A phenylalanine sits on a helix of the ParE toxin, its aromatic ring flanked by glutamates. It marks the site for an antibody Fv designed against this protein, which belongs to the parDE type II toxin-antitoxin system of Hyphomicrobiales. All the structures and binding effects here are computed, not measured.

Target sequence: MKSRRVSFSEQAQADLFEIETWLEAQISKQTARRYVDRLIETCTKLDLASNRGSSRDDVVAGLRVIGFERRITIAFVVDETDVLILRLFRSGKDWETAFGDD

Starting Fv: VH: QVQLVQSGAEVKKPGASVKVSCKGSGYTFTSFVMHWVRQAPGQRLEWIGEIFPRNRETKYNQKFKGRVTLTVDISASTAYMELSSLRSEDTAVYYCAREDYSKSLQIWGQGTLVTVSS VL: DVVMTQSPLSLPVTPGEPASISCRSSQSLLYRNVLRNLNWYLQKPGQSPQLLIYGGSLRASGVPDRFSGSGSGTDFTLKISRVEAEDVGVYYCMQTLHDPHTFGQGTKVEIK

Backbone model:
């Protein structure tokens, strides 16, 4: 299995800040930080399993998506040596329920 | 459109208290953390603390512990900062600033000059 | 408290020329090798601070692309590719990872 470097686009980094701030406002700073921590860990694990998720070439050529805890869609592209995380989208559904389990 | 409007300048004597107001408009007041920052003449900006209006949860810079109280009136969309036991070194412009989704202070009030002199 | 150190403290500039301001943190501001908890603000004469850069390098809404930020965990730089007269004021870096949040001393940018 080929190892690839995972990086985050500027937009994905901004998405991470937005997700954390929104979660802080809904629950707490500690829970928001833990959630973002797990989300980043999931993204970095695409270094070895880069072809996970579903192809969405219909949206953008080469685009792949994978869900995180049914609340975040991770959108990324894969090339020979790298995985680039393009965006992290909030789906909105079941956010509050998941944070009650932490 | 989104605005933070602060109360006017104050002149106080040492040992008194001051309460600065910050009215938010153009957004859902309960959805964003409100921060307070001050700037003494010729000095750097200094973070005082924050309050989340929905649950009134606060965090304070320990430098001000025991002297600062942050509160909100949700029905008036107004945040308050009260600083007690005033000293001459508390002379500063006091700002309210709203945290945005970037975890940064995008929207600032116009500032309130508080002068402490005997 | 995390100490934020800016350099230079005074920066006279000629319009049209580049400018560069550095900010050093006494502790790393890099979270999980992804997020840089460093913001840049401009305080124009007689005004409240305004956000320029967040996350070390991300431009706030409405900020011209002549402003750019870069940095590591402790060393950060704000660059203005071509200074305009409206860019005068005091620039502050701010860290938001460690409690309490702290600002640099400020860098006064003025037309020479």
């Amino acid at each position: 299995m080929k190892s690839r470097r995972v990086s985050f686009s500027e937009q994905a980094q901004a998405d991470l800040f937005e997700i954390e701030t929104w979660l802080e406002a809904q629950i707490s700073k500690q829970t928001a930080r833990r959630y973002v921590d797990r989300l980043i860990e999931t993204c970095t694990k695409l270094d070895l399993a880069s072809n996970r998720g579903s192809s969405r070439d219909d949206v953008v050529a080469g685009l792949r998506v994978i869900g995180f805890e049914r609340r975040i869609t991770i959108a990324f592209v894969v090339d020979e040596t790298d995985v680039l995380i393009l965006r992290l989208f909030r789906s909105g559904k079941d956010w509050e329920t998941a944070f009650g389990d932490d | 459109q989104v605005q933070l409007v602060q109360s006017g300048a104050e002149v106080k004597k040492p040992g008194a208290s001051v309460k600065v107001s910050c009215k938010g408009s153009g957004y859902t007041f309960t959805s964003f953390v409100m921060h307070w920052v001050r700037q003494a003449p010729g000095q750097r900006l200094e973070w005082i603390g924050e309050i989340f209006p929905r649950n009134r949860e606060t965090k304070y810079n320990q430098k001000f512990k025991g002297r600062v109280t942050l509160t909100v009136d949700i029905s008036a969309s107004t945040a308050y900062m009260e600083l007690s036991s005033l000293r001459s070194e508390d002379t500063a412009v006091y700002y309210c600033a709203r945290e945005d989704y970037s975890k940064s202070l995008q929207i600032w009030g116009q500032g309130t000059l508080v002068t402490v002199s005997s | 408290d995390v100490v934020m150190t800016q350099s230079p403290l005074s920066l006279p500039v000629t319009p049209g020329e580049p400018a560069s301001i550095s900010c050093r943190s006494s502790q790393s501001l890099l979270y999980r090798n992804v997020l840089r908890n460093l913001n840049w603000y401009l305080q124009k004469p007689g005004q409240s601070p305004q956000l320029l850069i967040y996350g070390g390098s991300l431009r706030a809404s409405g900020v011209p692309d002549r402003f750019s930020g870069s940095g590591s965990g402790t060393d950060f730089t704000l660059k203005i590719s071509r200074v305009e007269a409206e860019d005068v004021g005091v620039y502050y870096c701010m860290q938001t990872l460690h409690d309490p949040h702290t600002f640099g001393q400020g860098t006064k940018v003025e037309i020479k």

Binder residues carry H: for the heavy chain or L: for the light chain, and target residues have no prefix. Numbering runs sequentially along each chain, without an antibody scheme. Each variant is built on, and compared with, the best design so far, called the working design.

## H:Glutamate 99 to serine

Introduced into this binder, H:glutamate 99 to serine is a predicted setback for binding. H:Glu99, in CDR-H3, lies near the target's Glu24, so removing its negative charge might seem helpful. But the variant has no reliable modelled pose, and the original contact doesn't explain the loss. The glutamate stays.

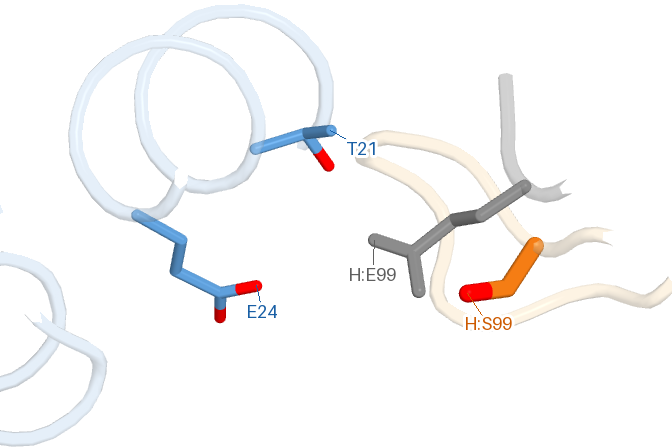
H:Glutamate 99 to serine, with the old side chain in gray, the new one in orange and the target's Thr21 and Glu24 in blue. Throughout, dashed lines are the polar contacts of just the one model drawn; the text follows the consensus of the predictions, so the two can differ.

## L:Tyrosine 31 to isoleucine

According to the prediction, the L:tyrosine 31 to isoleucine variant binds far worse than the working design. This CDR-L1 tyrosine rests against Arg33 and hydrogen-bonds to Asp37. How the variant would sit is uncertain, but isoleucine has neither a flat ring nor a hydroxyl, which probably makes it a poor partner for these charged residues.

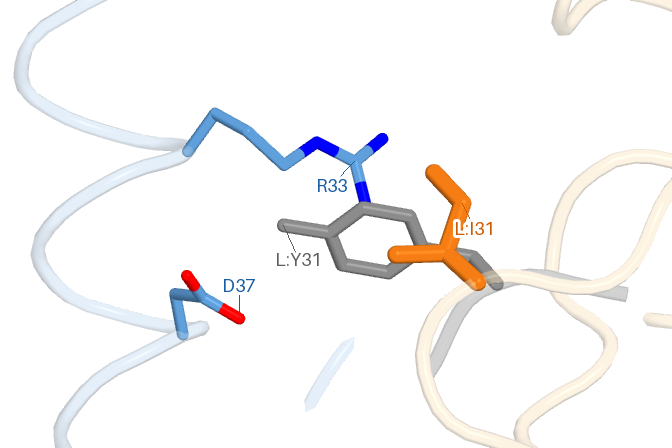
L:Tyrosine 31 to isoleucine, overlaid on the working design's pose, near the target's Arg33 and Asp37.

## L:Tyrosine 54 to tryptophan

The model suggests that L:tyrosine 54 to tryptophan leaves affinity lower than before. Although a framework residue, L:Tyr54 touches the target directly at Phe17, the site's distinctive phenylalanine. Tryptophan is also aromatic but may be too bulky here, a guess that can't be checked without a dependable pose. The starting design remains the working design.

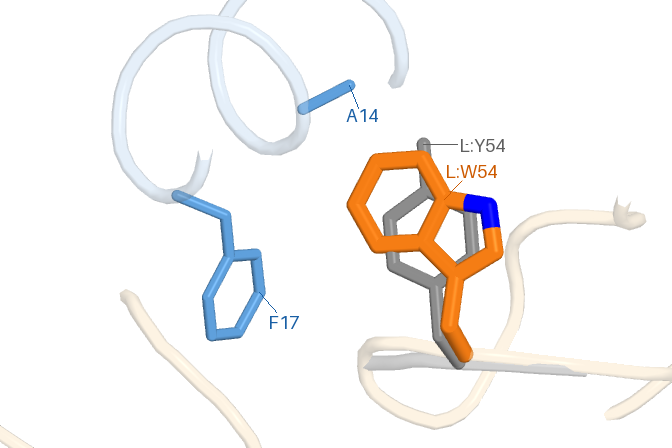
L:Tyrosine 54 to tryptophan, overlaid on the working design's pose, beside the target's Ala14 and Phe17.

## L:Arginine 32 to glutamine

In the L:arginine 32 to glutamine variant, predicted binding is far stronger than in the working design. The CDR-L1 arginine lies against Asp37 and Ile40 and forms a salt bridge with the aspartate. Glutamine keeps the Ile40 contact and hydrogen-bonds to Asp37 instead, while elsewhere H:Tyr101 gains contact with Trp22. A shorter, neutral side chain may let the whole Fv settle more comfortably. The swap is carried forward.

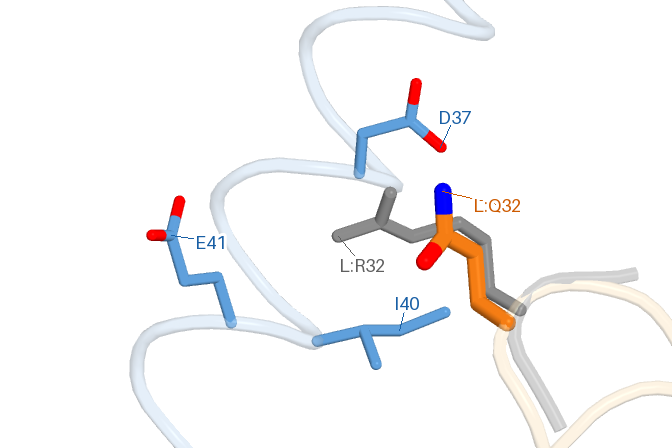
L:Arginine 32 to glutamine, with the target's Asp37, Ile40 and Glu41.

## H:Arginine 54 to methionine

Introduced into the new working design, H:arginine 54 to methionine is a large setback for computed binding. The arginine reaches from CDR-H2 to hydrogen-bond with the backbone of Ala25 and Ile27, which methionine's side chain cannot do. The variant can't be placed with confidence, so it is unclear whether losing arginine or adding methionine is to blame. The swap is dropped.

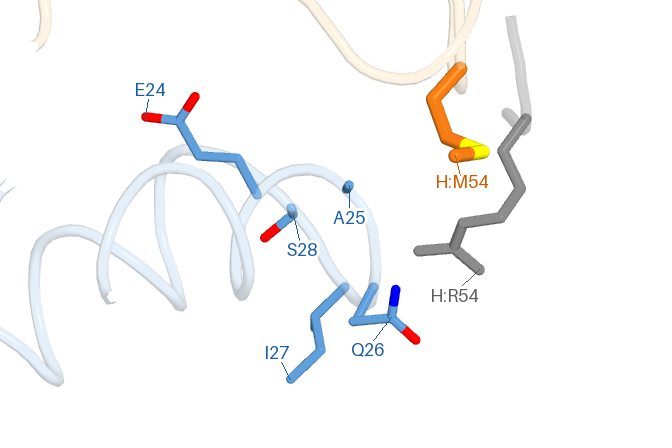
H:Arginine 54 to methionine, alongside the target's stretch from Glu24 to Ser28.

## L:Leucine 35 to valine

The L:leucine 35 to valine variant is predicted to bind far worse than the working design. This CDR-L1 leucine nestles among Gln13, Leu16 and Phe17. No trustworthy pose emerges for the variant, but valine is a carbon shorter and plausibly fails to reach across this largely hydrophobic patch. The leucine stays.

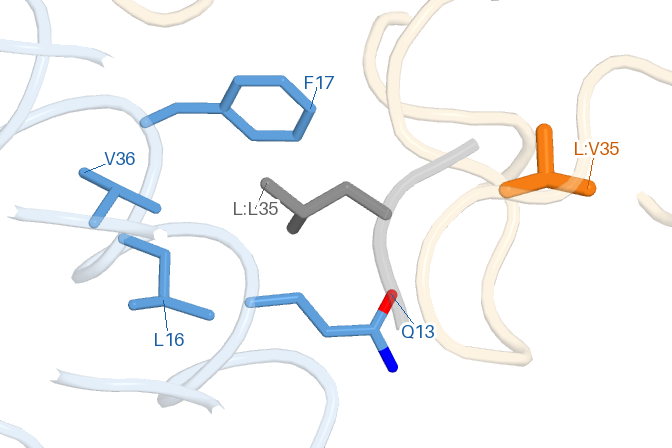
L:Leucine 35 to valine, overlaid on the working design's pose, with the target's Gln13, Leu16, Phe17 and Val36.

## H:Glutamine 106 to alanine and L:asparagine 37 to tyrosine

The model suggests that H:glutamine 106 to alanine, together with L:asparagine 37 to tyrosine, leaves affinity higher than before. Neither original residue holds a consistent contact with the target, nor does the new CDR-H3 alanine. The CDR-L1 tyrosine, however, leans on Phe17 and hydrogen-bonds to Glu20, while H:Lys103 gives up its salt bridge to that glutamate.

Extra aromatic packing around Phe17 is an appealing explanation, but neither swap is tested alone, so neither can take the credit. Both join the working design.

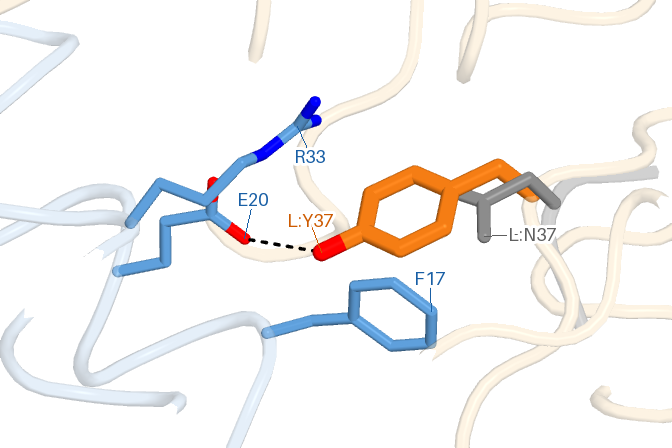
L:Asparagine 37 to tyrosine, with the target's Phe17, Glu20 and Arg33.

## H:Valine 33 to serine

In the H:valine 33 to serine variant, the modelled bond with the target is stronger than in the working design. The CDR-H1 valine presses against Lys29, whereas serine hydrogen-bonds to it. H:Arg54 also gains a hydrogen bond to the Glu24 backbone and packing against Ile27. A small hydroxyl side chain seems to suit the charged lysine better than a branched hydrocarbon does. The serine is kept.

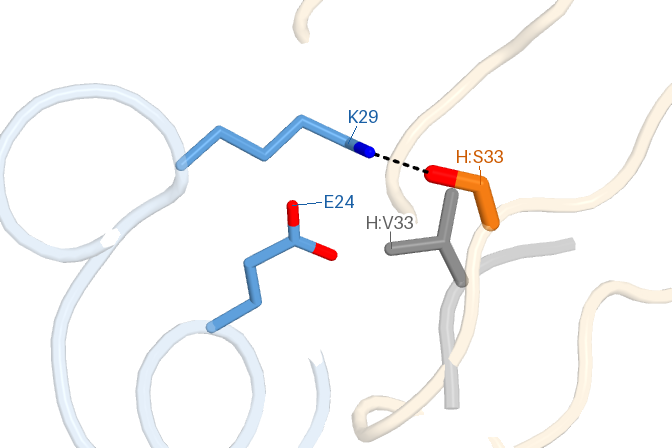
H:Valine 33 to serine, near the target's Glu24 and Lys29.

## H:Tyrosine 101 to histidine

Introduced into this binder, H:tyrosine 101 to histidine is a neutral change for predicted binding. The CDR-H3 tyrosine lies across Glu18, Thr21 and Trp22, and its backbone hydrogen-bonds to that of Glu18. Histidine keeps the backbone link but trades the packing for hydrogen bonding with Thr21.

Nearby, H:Lys103 takes over from H:Phe32 in touching Thr21, and H:Glu99 gains a salt bridge to Lys29. Gains and losses may simply cancel, and the tyrosine stays.

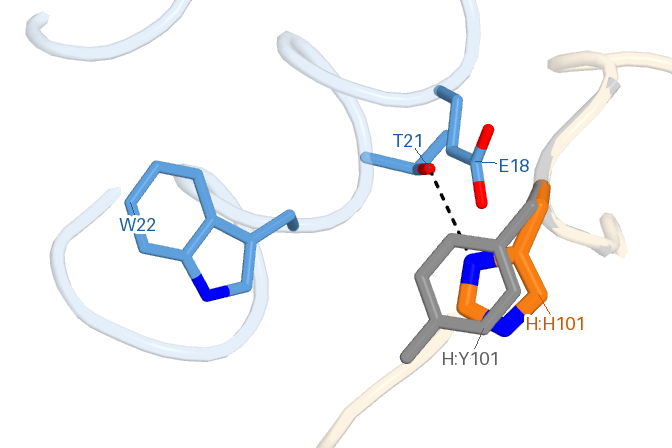
H:Tyrosine 101 to histidine, with the target's Glu18, Thr21 and Trp22.

## H:Tyrosine 101 to proline

According to the prediction, the H:tyrosine 101 to proline variant binds about as well as the working design. The aromatic packing goes, as does the bond from H:Arg54 to the Glu24 backbone. Yet proline, like histidine, is modelled with backbone hydrogen bonds to Glu18 and Thr21, suggesting that the main chain matters more here than the side chain. The working design is unchanged.

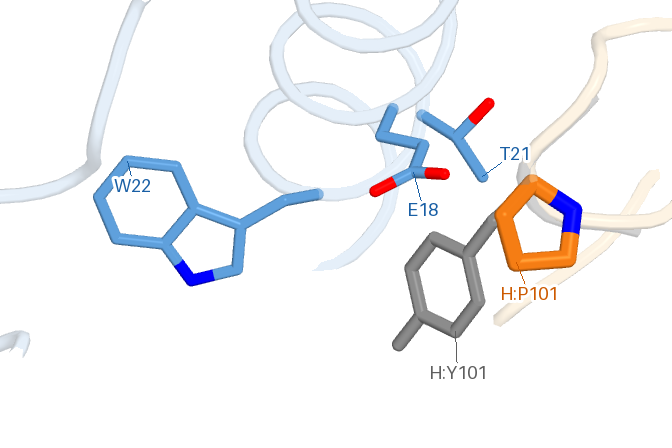
H:Tyrosine 101 to proline, beside the target's Glu18, Thr21 and Trp22.

## H:Arginine 54 to isoleucine

The model suggests that H:arginine 54 to isoleucine leaves affinity roughly where it was. By now the arginine hydrogen-bonds to the backbone of Glu24, Ala25 and Ile27 and rests against Ile27. Isoleucine only grazes Ala25, so those bonds look dispensable. The contacts don't explain why methionine fares so much worse, though that swap is made in an earlier working design. The arginine remains.

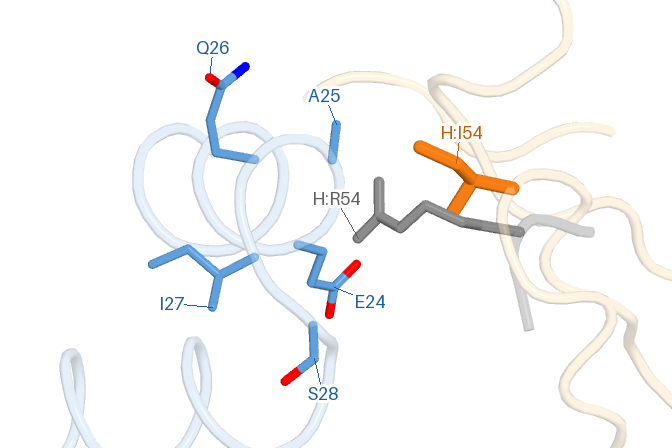
H:Arginine 54 to isoleucine, alongside the target's stretch from Glu24 to Ser28.

## L:Asparagine 33 to aspartate

In the L:asparagine 33 to aspartate variant, computed binding is about as strong as in the working design. This CDR-L1 asparagine just brushes Phe8, and aspartate makes no lasting contact. The position is probably too peripheral for the added charge to matter, and the swap is not kept.

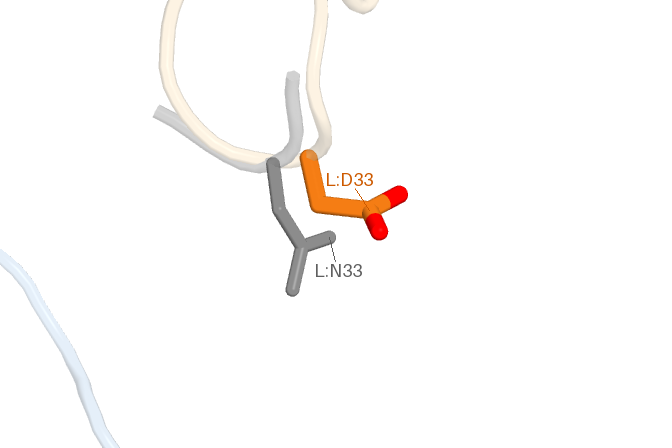
L:Asparagine 33 to aspartate, with no target residue close enough to be drawn.

## H:Phenylalanine 52 to glutamate

Introduced into CDR-H2, H:phenylalanine 52 to glutamate is expected to be neutral for binding. The ring sits against Glu24 and Lys29, while glutamate keeps the Lys29 contact and hydrogen-bonds to its backbone.

The neighbours shift too, forming salt bridges from H:Glu99 to Lys29 and from H:Lys103 to Glu20. Against that, H:Lys103 nears the like-charged Arg33, H:Ser33 loses its bond to Lys29, and H:Arg54 releases the backbone of Glu24 and Ile27. It looks like an even trade, and the phenylalanine stays.

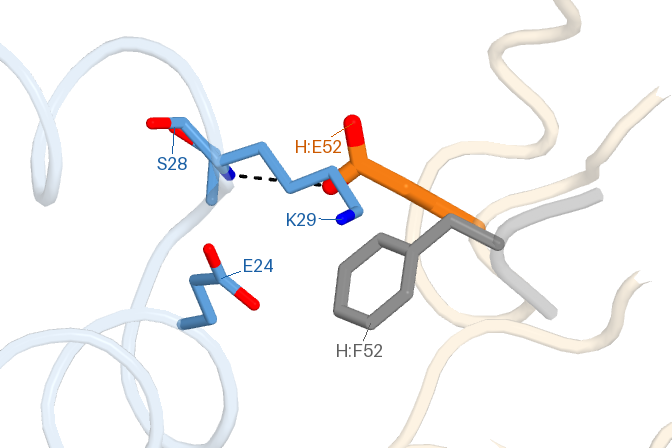
H:Phenylalanine 52 to glutamate, with the target's Glu24, Ser28 and Lys29.

## H:Serine 33 to tryptophan and L:tyrosine 37 to aspartate

The variant combining H:serine 33 to tryptophan with L:tyrosine 37 to aspartate is predicted to bind far worse than the working design. The swaps replace a hydrogen-bond partner of Lys29 and a ring that touches Phe17, and no convincing pose results. Tryptophan may crowd the lysine, and aspartate may be repelled by Glu20, but either swap or both could be responsible. Neither is kept.

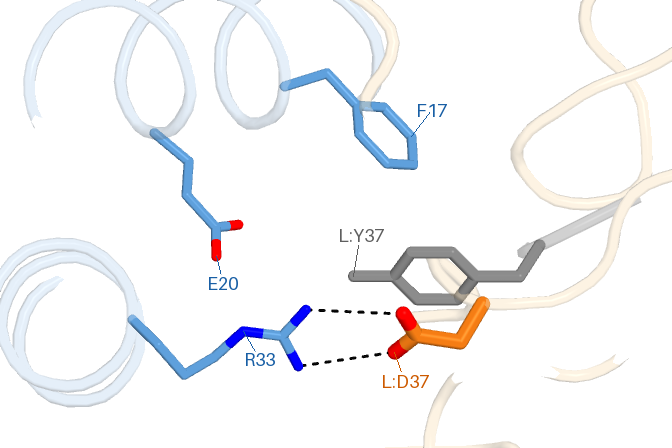
L:Tyrosine 37 to aspartate, with the target's Phe17, Glu20 and Arg33.

## L:Leucine 35 to isoleucine

The model suggests that L:leucine 35 to isoleucine leaves affinity about where it was. Both side chains fit against Leu16 and Phe17. Isoleucine branches like valine but matches leucine in size, so valine's trouble more likely comes from being small than from its branching. The leucine is retained.

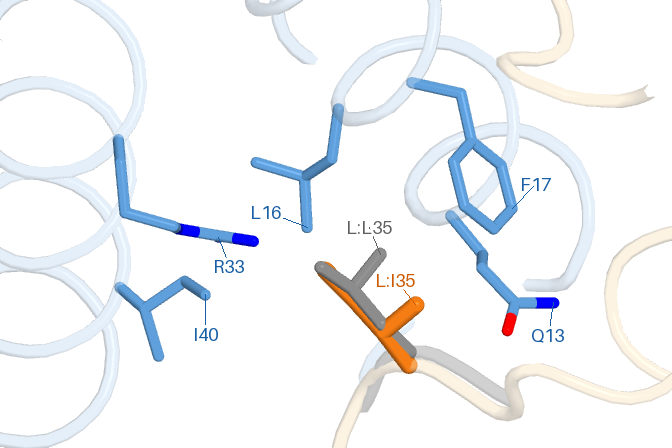
L:Leucine 35 to isoleucine, among the target's Gln13, Leu16, Phe17, Arg33 and Ile40.

## The resulting design

The best design overall carries L:arginine 32 to glutamine, L:asparagine 37 to tyrosine, H:valine 33 to serine and H:glutamine 106 to alanine. It is predicted to bind far better than the start, and its interface is modelled with confidence.

Final Fv: VH: QVQLVQSGAEVKKPGASVKVSCKGSGYTFTSFSMHWVRQAPGQRLEWIGEIFPRNRETKYNQKFKGRVTLTVDISASTAYMELSSLRSEDTAVYYCAREDYSKSLAIWGQGTLVTVSS VL: DVVMTQSPLSLPVTPGEPASISCRSSQSLLYQNVLRYLNWYLQKPGQSPQLLIYGGSLRASGVPDRFSGSGSGTDFTLKISRVEAEDVGVYYCMQTLHDPHTFGQGTKVEIK

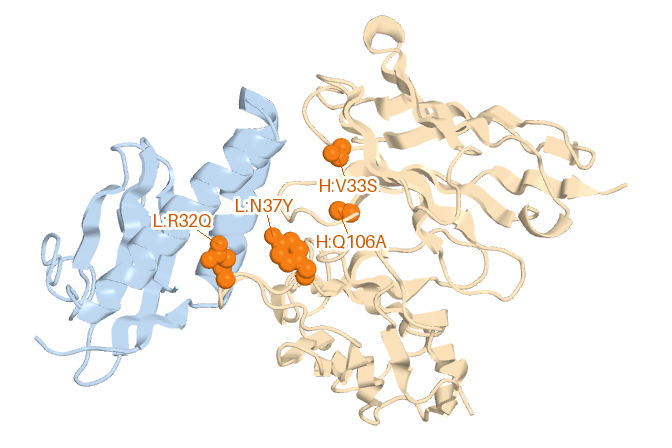
The whole final complex, with the target in pale blue, the binder in pale orange and side chains that differ from the start as orange spheres.

## What this target wants

The predictions favor a close-fitting hydrophobic collar around Phe17. That means tyrosines at L:37 and L:54, and leucine or isoleucine at L:35. H:Lys103 also touches the ring while forming a salt bridge with Glu24, and L:Val34 and L:Leu58 extend the packing nearby, though none of these three is varied.

Around the collar, the predictions favor neutral polar side chains: tyrosine at L:31 facing Asp37, glutamine rather than arginine at L:32 beside Ile40, and serine at H:33 facing Lys29, which also pairs with H:Glu50. There is more freedom at H:52, at L:33 and at H:101, where every residue tried keeps the backbone link to Glu18.

The predictions argue against shrinking L:35 to valine, enlarging L:54 to tryptophan, putting isoleucine at L:31, or combining tryptophan at H:33 with aspartate at L:37. They also disfavor serine at H:99 and methionine at H:54, for reasons the contacts alone don't reveal.